Nanobody design against a Paraburkholderia methyltransferase

The target was a methyltransferase from Paraburkholderia, possibly a single domain of the full protein. The site combined a helical face carrying both nonpolar side chains and arginines, a neighbouring beta strand, and parts of the surrounding fold.

Target sequence: MKDGQIDANLRALYRALRPGGILGVEEHRARPGTALQQMIDTGYVTKDYVIEHAKAAGFTLSGRSEINADTRDTKDYPHGVWSLPSTYTGGDVDRARYAAIGESDRMTLKFVKAQ

Starting nanobody (VHH, 123 residues): QVQLQESGGGLVQAGGSLRLSCTASGRTFSINAMGWFRQAPGKDREFVAAIFGNLTVFDNAGSVKGRFTISRDNAKNTVYLQMNSLKPEDTAVYYCAAFVSPDSDDDDFELYWGQGTQVTVSS

A model of the two together, with the target as the first chain:
Amino acid sequence: MKDGQIDANLRALYRALRPGGILGVEEHRARPGTALQQMIDTGYVTKDYVIEHAKAAGFTLSGRSEINADTRDTKDYPHGVWSLPSTYTGGDVDRARYAAIGESDRMTLKFVKAQ
Amino acid sequence: QVQLQESGGGLVQAGGSLRLSCTASGRTFSINAMGWFRQAPGKDREFVAAIFGNLTVFDNAGSVKGRFTISRDNAKNTVYLQMNSLKPEDTAVYYCAAFVSPDSDDDDFELYWGQGTQVTVSS
Repeated sequence: MKDGQIDANLRALYRALRPGGILGVEEHRARPGTALQQMIDTGYVTKDYVIEHAKAAGFTLSGRSEINADTRDTKDYPHGVWSLPSTYTGGDVDRARYAAIGESDRMTLKFVKAQ
Repeated sequence: QVQLQESGGGLVQAGGSLRLSCTASGRTFSINAMGWFRQAPGKDREFVAAIFGNLTVFDNAGSVKGRFTISRDNAKNTVYLQMNSLKPEDTAVYYCAAFVSPDSDDDDFELYWGQGTQVTVSS
């Protein structure tokens, strides 16, 4: 994930969405306080980062859910989130461990474009 | 310049499934994100879903939530929309869209559109 690009994407989407439109977000969740460079390097982003940038683009947070949470995801892999299934960037190294984890721990957020 | 080619539309009965594909060509390095919009007869074009980076974004007004899934194949510059449990109200022309980086210092992306593929859901 590149900084600046999330803002530009969200602004373009905001322009394209009709007033009252509702936007769901799923994204690989970093631990709170994770530095920006670490988010870029690992592909995990903090919930606050996503909320802050969505608000800056004009969206209002209207809901959240833990439906995609996964406590097995330790988020400390040599190839970041891409170590996990189905990407397996590390190849055969630690593959059984990553298979046992499965999908990443993900935030699930809901935003609205006000009238 | 970027060209988008949709495929996979057609006629399907309510409750059925379709998978739309959109393949990008041309200056694909300038594409930041890809997604889908749709336009039903007599209505404005509306957002369906997009992927940019690892972020998956979709219309969560209830119309498509839990029924549609977006995915991508970066090696083929292709995005897919898997549509399940289709309803007659899903009948529309579905447009692939690309969020293209501007050449200027401006941070705003522009949307480029495919020609659309018709999806018709019969009751």

Residues were numbered sequentially along each chain, not by an antibody scheme. All structures and binding effects described here were predicted by computation, and none was measured in a laboratory. Each variant was made from the best design so far, the current lead, and compared with it.

F52L, in CDR2, was predicted to boost binding greatly. The starting nanobody had no reliable placement on the target, whereas this variant settled with Leu52 against Asn9 and Leu10 of the target helix. Leucine is hydrophobic like phenylalanine but smaller, so it probably fitted where the rigid ring could not. The variant became the current lead.

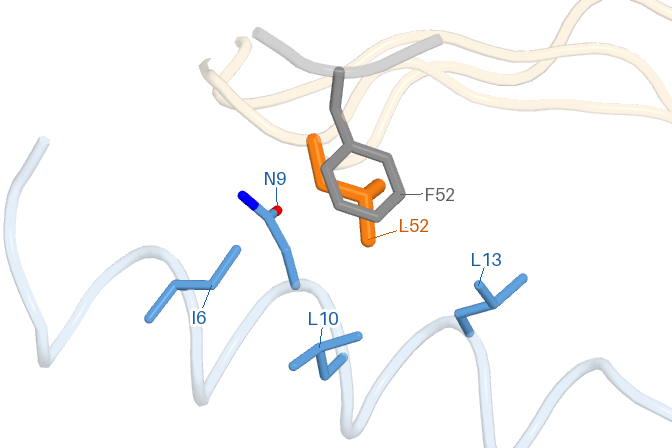
F52L, with the old side chain in gray, the new one in orange, and target residues Ile6, Asn9, Leu10 and Leu13 in blue. Each close-up shows one of several predicted models, with close polar atoms joined by dashes; only those that persist from model to model count as bonds in the text.

D107Q, in CDR3, was predicted to be harmless but no improvement. Asp107 had made a backbone hydrogen bond to target Arg11, while the neutral glutamine found no lasting partner. Elsewhere, binder Leu55 gained contact with target Val25. The bond to Arg11 seemed dispensable in this setting, and the lead kept Asp107.

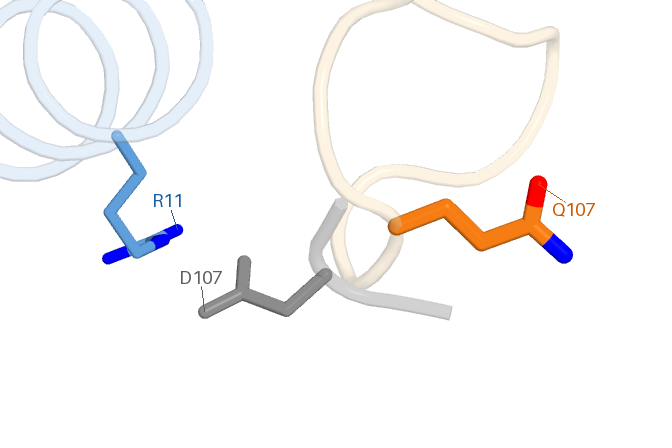
D107Q beside target Arg11.

With F99L, also in CDR3, the nanobody was far less likely to bind, by the model. Phe99 had rested on target Ala12 and Leu13, and with leucine the complex could no longer be modelled with confidence. A broad ring presumably covered this nonpolar part of the helix better than a smaller, branched side chain. The mutation was dropped.

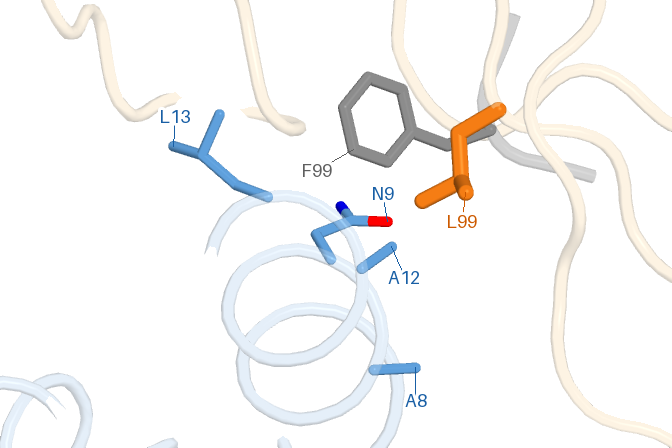
F99L with target Ala8, Asn9, Ala12 and Leu13.

The CDR2 pair N54T+F58W was predicted to strengthen binding. Asn54 had touched target Met1, whereas Thr54 hydrogen-bonded to target Glu27. Trp58 preserved the main-chain hydrogen bond that Phe58 had made with target Gly24, and its larger ring system also lay against Gly24, Val25, Glu26 and Thr108. Nearby, binder Thr56 paired its backbone with that of target Glu26, binder Val57 reached target Leu13, and binder Leu55 traded target Val50 for Val25. CDR2 thus appeared to sit more snugly along the target strand, although neither mutation could be credited alone. Both were carried forward.

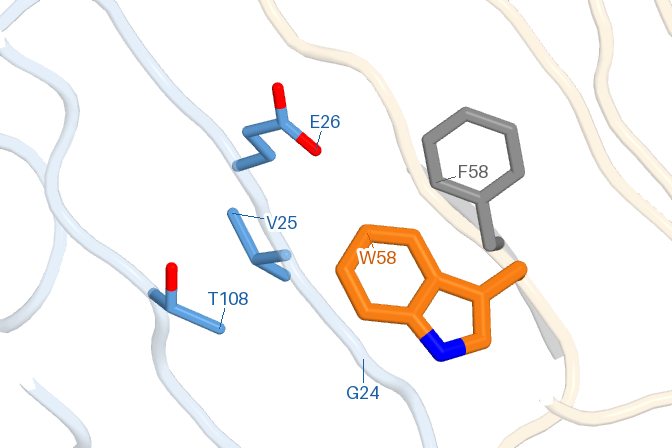
F58W with target Gly24, Val25, Glu26 and Thr108.

L52Y+L111V, spanning CDR2 and CDR3, was predicted to diminish binding sharply. In the lead, Leu52 contacted target Asn9 and Leu10, and Leu111 only grazed target Ala16. The variant had no dependable binding mode and was discarded. Because the starting design, with Phe52, had also lacked one, an aromatic ring at position 52 was the likelier cause, though the valine was not tested separately.

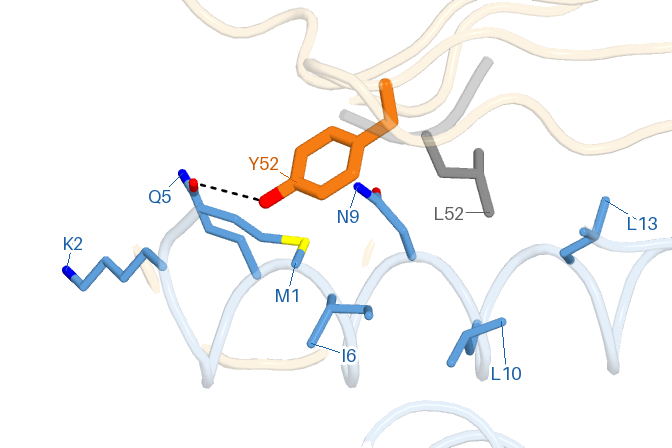
L52Y among target residues including Ile6, Asn9, Leu10 and Leu13.

A33Y, in CDR1, was predicted to be very harmful. Ala33 had lightly touched target Asn9, and with tyrosine no convincing complex emerged. There was probably too little room beside the helix for so large a side chain. Alanine stayed.

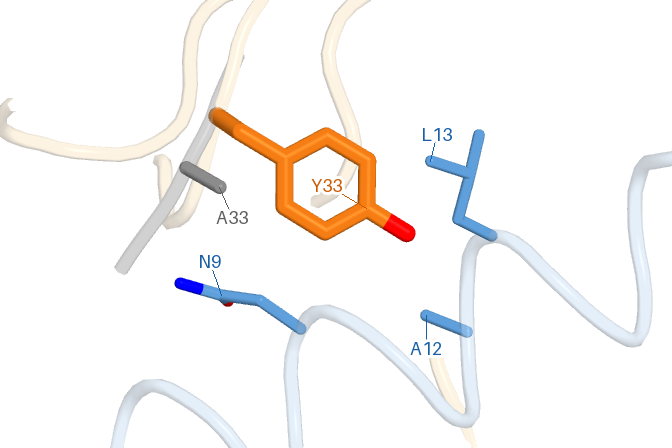
A33Y near target Asn9, Ala12 and Leu13.

L55M+D108E made the nanobody more likely to bind, by the model. In CDR2, Met55 retained leucine's contacts with target Ile6, Val25 and Glu27 and added Leu10. In CDR3, Glu108 retained aspartate's salt bridges to target Arg11 and Arg15 and also lay against Arg11. Each mutation kept the character of the side chain while extending its reach, which may have improved the fit at either position or both. This variant became the current lead.

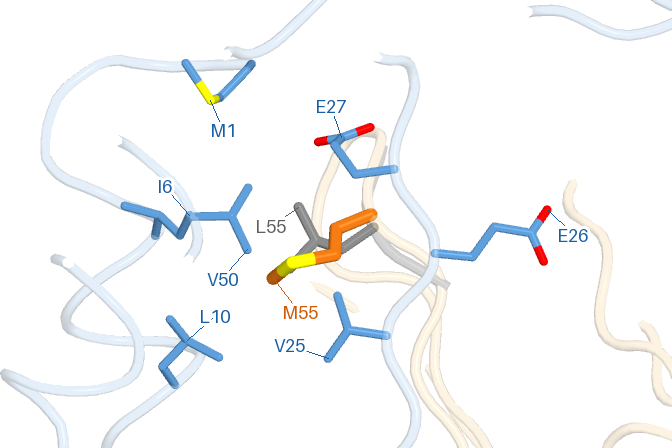
L55M with target residues including Ile6, Leu10, Val25 and Glu27.

V57E+E108V was predicted to weaken binding severely. Val57, in CDR2, had nestled among target Leu13, Leu23 and Val25, and Glu108 had paired with target Arg11 and Arg15. The variant could not be placed reliably. It put a charge at a position facing a hydrophobic patch and removed one facing two arginines, and either change could have explained the result. Neither was kept.

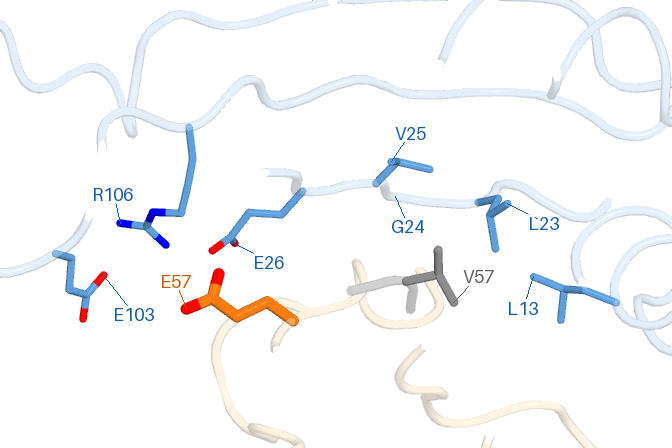
V57E laid onto the earlier design's pose, with target residues including Leu13, Leu23 and Val25.

F109E, in CDR3, left predicted binding about the same. Like phenylalanine, Glu109 contacted target Ala8 and Asn9 and made a backbone hydrogen bond to Arg15, and it added a hydrogen bond to Asn9. Binder Asn32 and Glu108 also gained packing against target Gln5 and Arg15, respectively. The ring at position 109 therefore seemed unnecessary, but the extra contacts brought no clear benefit, and the lead was unchanged.

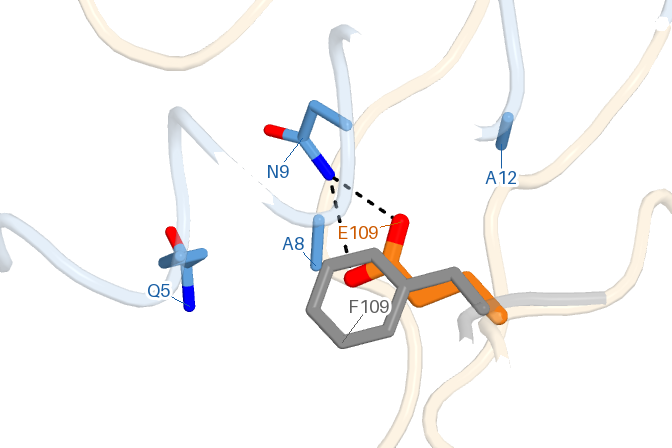
F109E with target Gln5, Ala8, Asn9 and Ala12.

V57F+W58F was predicted to be neutral. Phe57 held valine's contacts with target Leu13, Leu23 and Val25 and reached Leu10, which binder Met55 gave up. Phe58 maintained the backbone bond and the packing along the target strand but lost Thr108. Binder Asn32 and Ala33 engaged target Asn9, and binder Leu52 met target Ile6. Gains and losses may have cancelled, with the hydrophobic patch apparently able to accept a larger residue. The lead retained Val57 and Trp58.

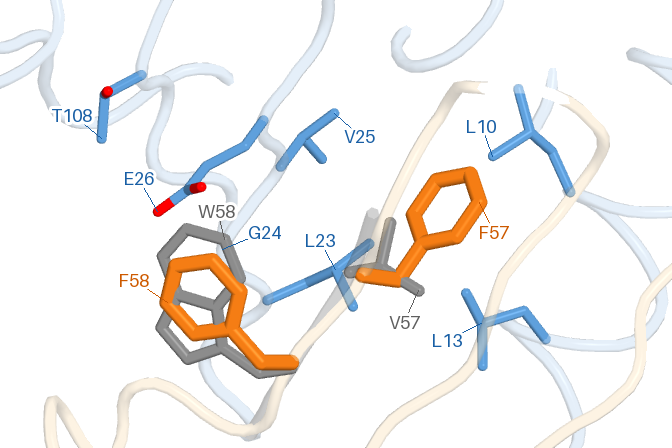
V57F+W58F with target residues including Leu10, Leu13, Leu23, Val25 and Thr108.

By the model, T56K+F109I was about as likely to bind as the current lead. Lys56, in CDR2, made the same main-chain hydrogen bond with target Glu26 as threonine had, an interaction that needs no particular side chain. Ile109 touched target Ala8 and Ala12 instead of Ala8 and Asn9, and kept the backbone bond to Arg15. Binder Met55 gained a backbone hydrogen bond to target Glu27, while binder Val57 lost target Val25. The pair was not adopted.

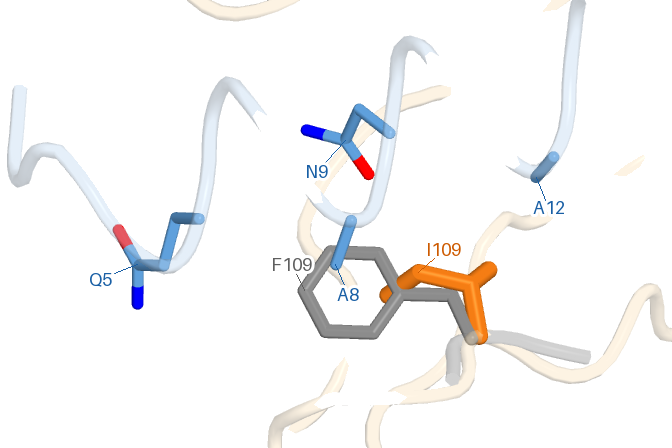
F109I with target Gln5, Ala8, Asn9 and Ala12.

The CDR3 mutations F109Y+L111I were predicted neither to boost nor to diminish binding appreciably. Tyr109 reproduced the contacts of phenylalanine, and Ile111 brushed target Ala12 as well as Ala16. Binder Ala61 picked up target Ile22, and binder Phe99 picked up target Asn9. These conservative changes seemed to leave the interface largely intact, and the lead stayed as it was.

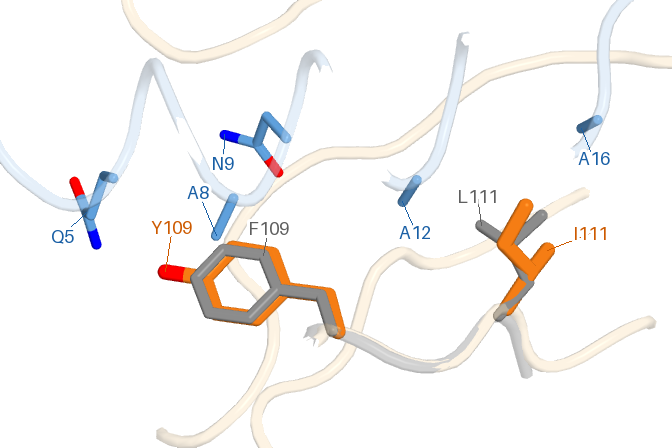
F109Y+L111I with target Gln5, Ala8, Asn9, Ala12 and Ala16.

F99I was predicted to weaken binding. Where phenylalanine had covered target Ala12 and Leu13, isoleucine only skimmed Asn9 and Ala12. Binder Glu108 also lost its packing against target Arg11 and its salt bridges to Arg11 and Arg15. Together with F99L, this suggested that hydrophobicity alone was insufficient here, and that the ring helped hold CDR3 against the helix. Phe99 was retained.

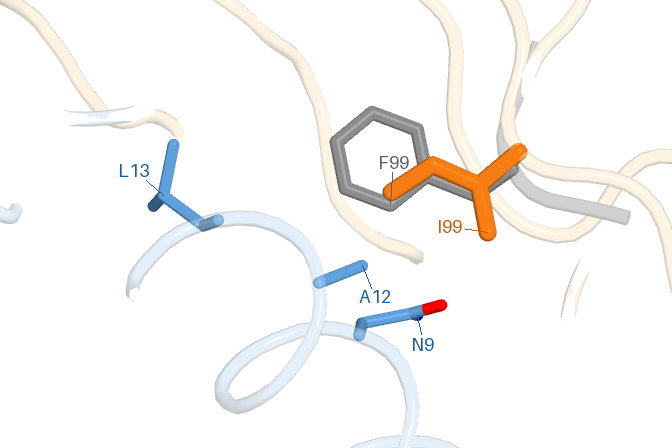
F99I with target Asn9, Ala12 and Leu13.

V57L+E108Y was less likely to bind, by the model. Leu57 contacted target Leu23 and Val25 but, unlike valine, missed Leu13. Tyr108 leaned on target Arg15 but could not replace glutamate's salt bridges. Binder Met55 exchanged target Leu10 for Val50, while binder Phe99 and Phe109 gained target Asn9 and Gln5, respectively. Losing the charge pairing was a plausible cause, although the altered hydrophobic packing may have contributed. The variant was set aside.

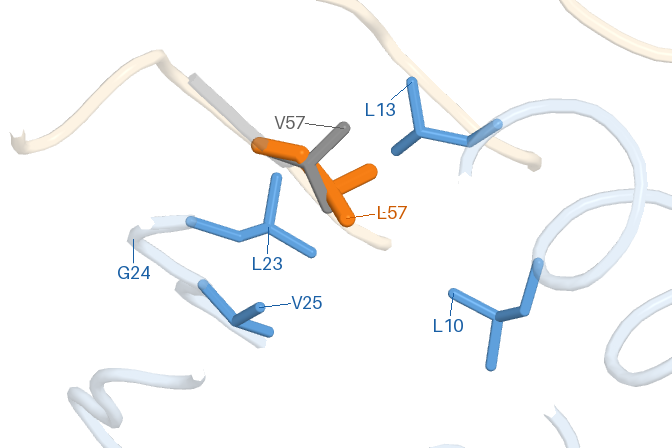
V57L with target Leu10, Leu13, Leu23, Gly24 and Val25.

N32D+T54F, in CDR1 and CDR2, was predicted to be strongly harmful. Asp32 turned asparagine's faint contacts with target Gln5 and Asn9 into hydrogen bonds. Thr54 had bonded to target Glu27 and touched His28, whereas Phe54 lay against Met1, Ile40, Val45 and Tyr49. Binder Met55 lost target Val25 and Glu27, and binder Thr56 exchanged its main-chain pairing with target Glu26 for a backbone bond to Glu27. The bulky ring may have drawn CDR2 out of line with the strand, though the new charge at position 32 could not be excluded as a cause. Both mutations were dropped.

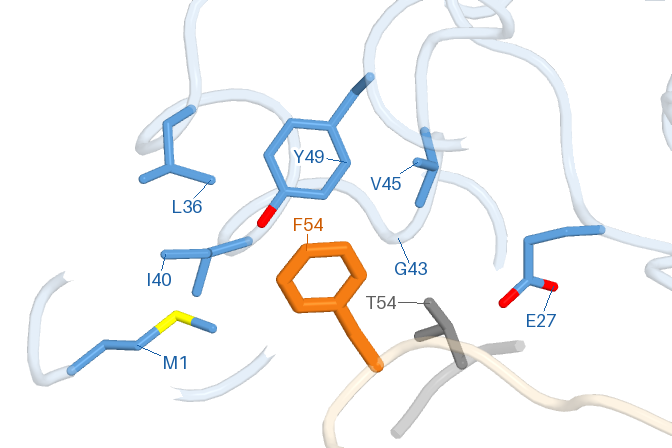
T54F with target residues including Met1, Glu27, Ile40, Val45 and Tyr49.

M55F+V57P was predicted to diminish binding greatly. Met55 and Val57 had together covered target Ile6, Leu10, Leu13, Leu23 and Val25, but neither replacement held any stable contact. The nanobody shifted on the target: its Thr54 lost the bond to target Glu27, its framework Phe47 moved from target Leu13 and Leu23 to Ala16, and its Ala33 and Ala50 met target Leu13 and Gly24, respectively. Proline restricts the backbone and may have distorted the paired strand, while phenylalanine may have fitted poorly in place of flexible methionine. The lead was unchanged.

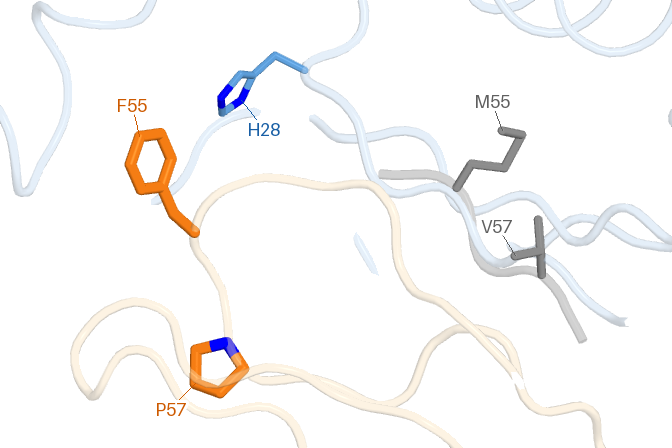
M55F+V57P, with the old binder laid onto the new pose and target His28 drawn.

V57L+L111F left the nanobody much less likely to bind, by the model. Here Leu57 kept all of valine's partners, and Phe111 rested on target Ala12 and Ala16, where leucine had scarcely reached Ala16. Binder Thr54 and Phe99 gained target Trp82 and Asn9, respectively. However, binder Met55 lost target Leu10, and binder Glu108 lost its packing and salt bridge with target Arg11. A larger residue at position 111 might have displaced CDR3, but the contacts did not fully explain so large an effect, and V57L was never tested alone. Neither mutation was kept.

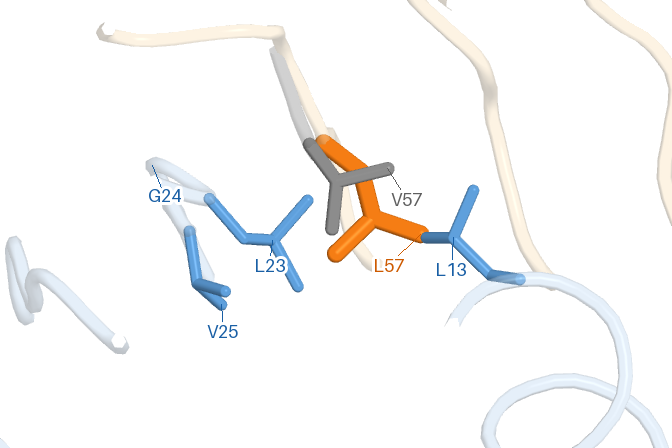
V57L with target Leu13, Leu23, Gly24 and Val25.

The best design overall carried F52L+N54T+L55M+F58W+D108E. It had a confidently modelled interface and was predicted to be far more likely to bind than the starting nanobody.

Final sequence: QVQLQESGGGLVQAGGSLRLSCTASGRTFSINAMGWFRQAPGKDREFVAAILGTMTVWDNAGSVKGRFTISRDNAKNTVYLQMNSLKPEDTAVYYCAAFVSPDSDDDEFELYWGQGTQVTVSS

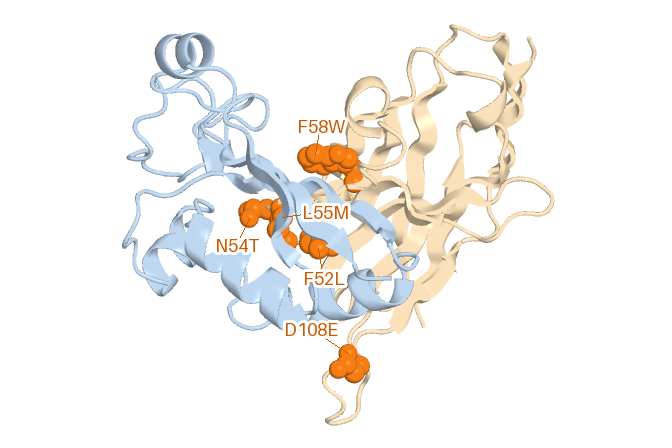
The whole final complex, with the target in pale blue, the binder in pale orange, and side chains that differ from the start as orange spheres.

Overall, the predictions favored a binder that paired with the target strand and covered the hydrophobic patch between that strand and the helix. Binder Thr56, Trp58 and Asn60 made main-chain hydrogen bonds with target Glu26, Gly24 and Ile22, respectively. Around them, the preferred combination was leucine at position 52, a small hydrogen-bonding threonine at 54, flexible methionine at 55, a nonpolar residue such as valine at 57, and an aromatic at 58. The framework also took part, although it was never varied: Phe47 lay on target Leu13, Leu17 and Leu23, Phe37 touched target Ala16, and Glu46 formed a salt bridge with target Arg18.

Along the helix, the predictions favored phenylalanine at binder position 99 and an acidic residue at 108, facing target Arg11 and Arg15. Binder positions 56, 107 and especially 109 tolerated the substitutions tried. The clearest things to avoid were aromatic bulk at 33 or 52 and an aliphatic replacement for Phe99. Evidence from paired mutations, and therefore less certain, also argued against phenylalanine at 54, 55 or 111, against glutamate, proline or leucine at 57, and against removing the negative charge at 108.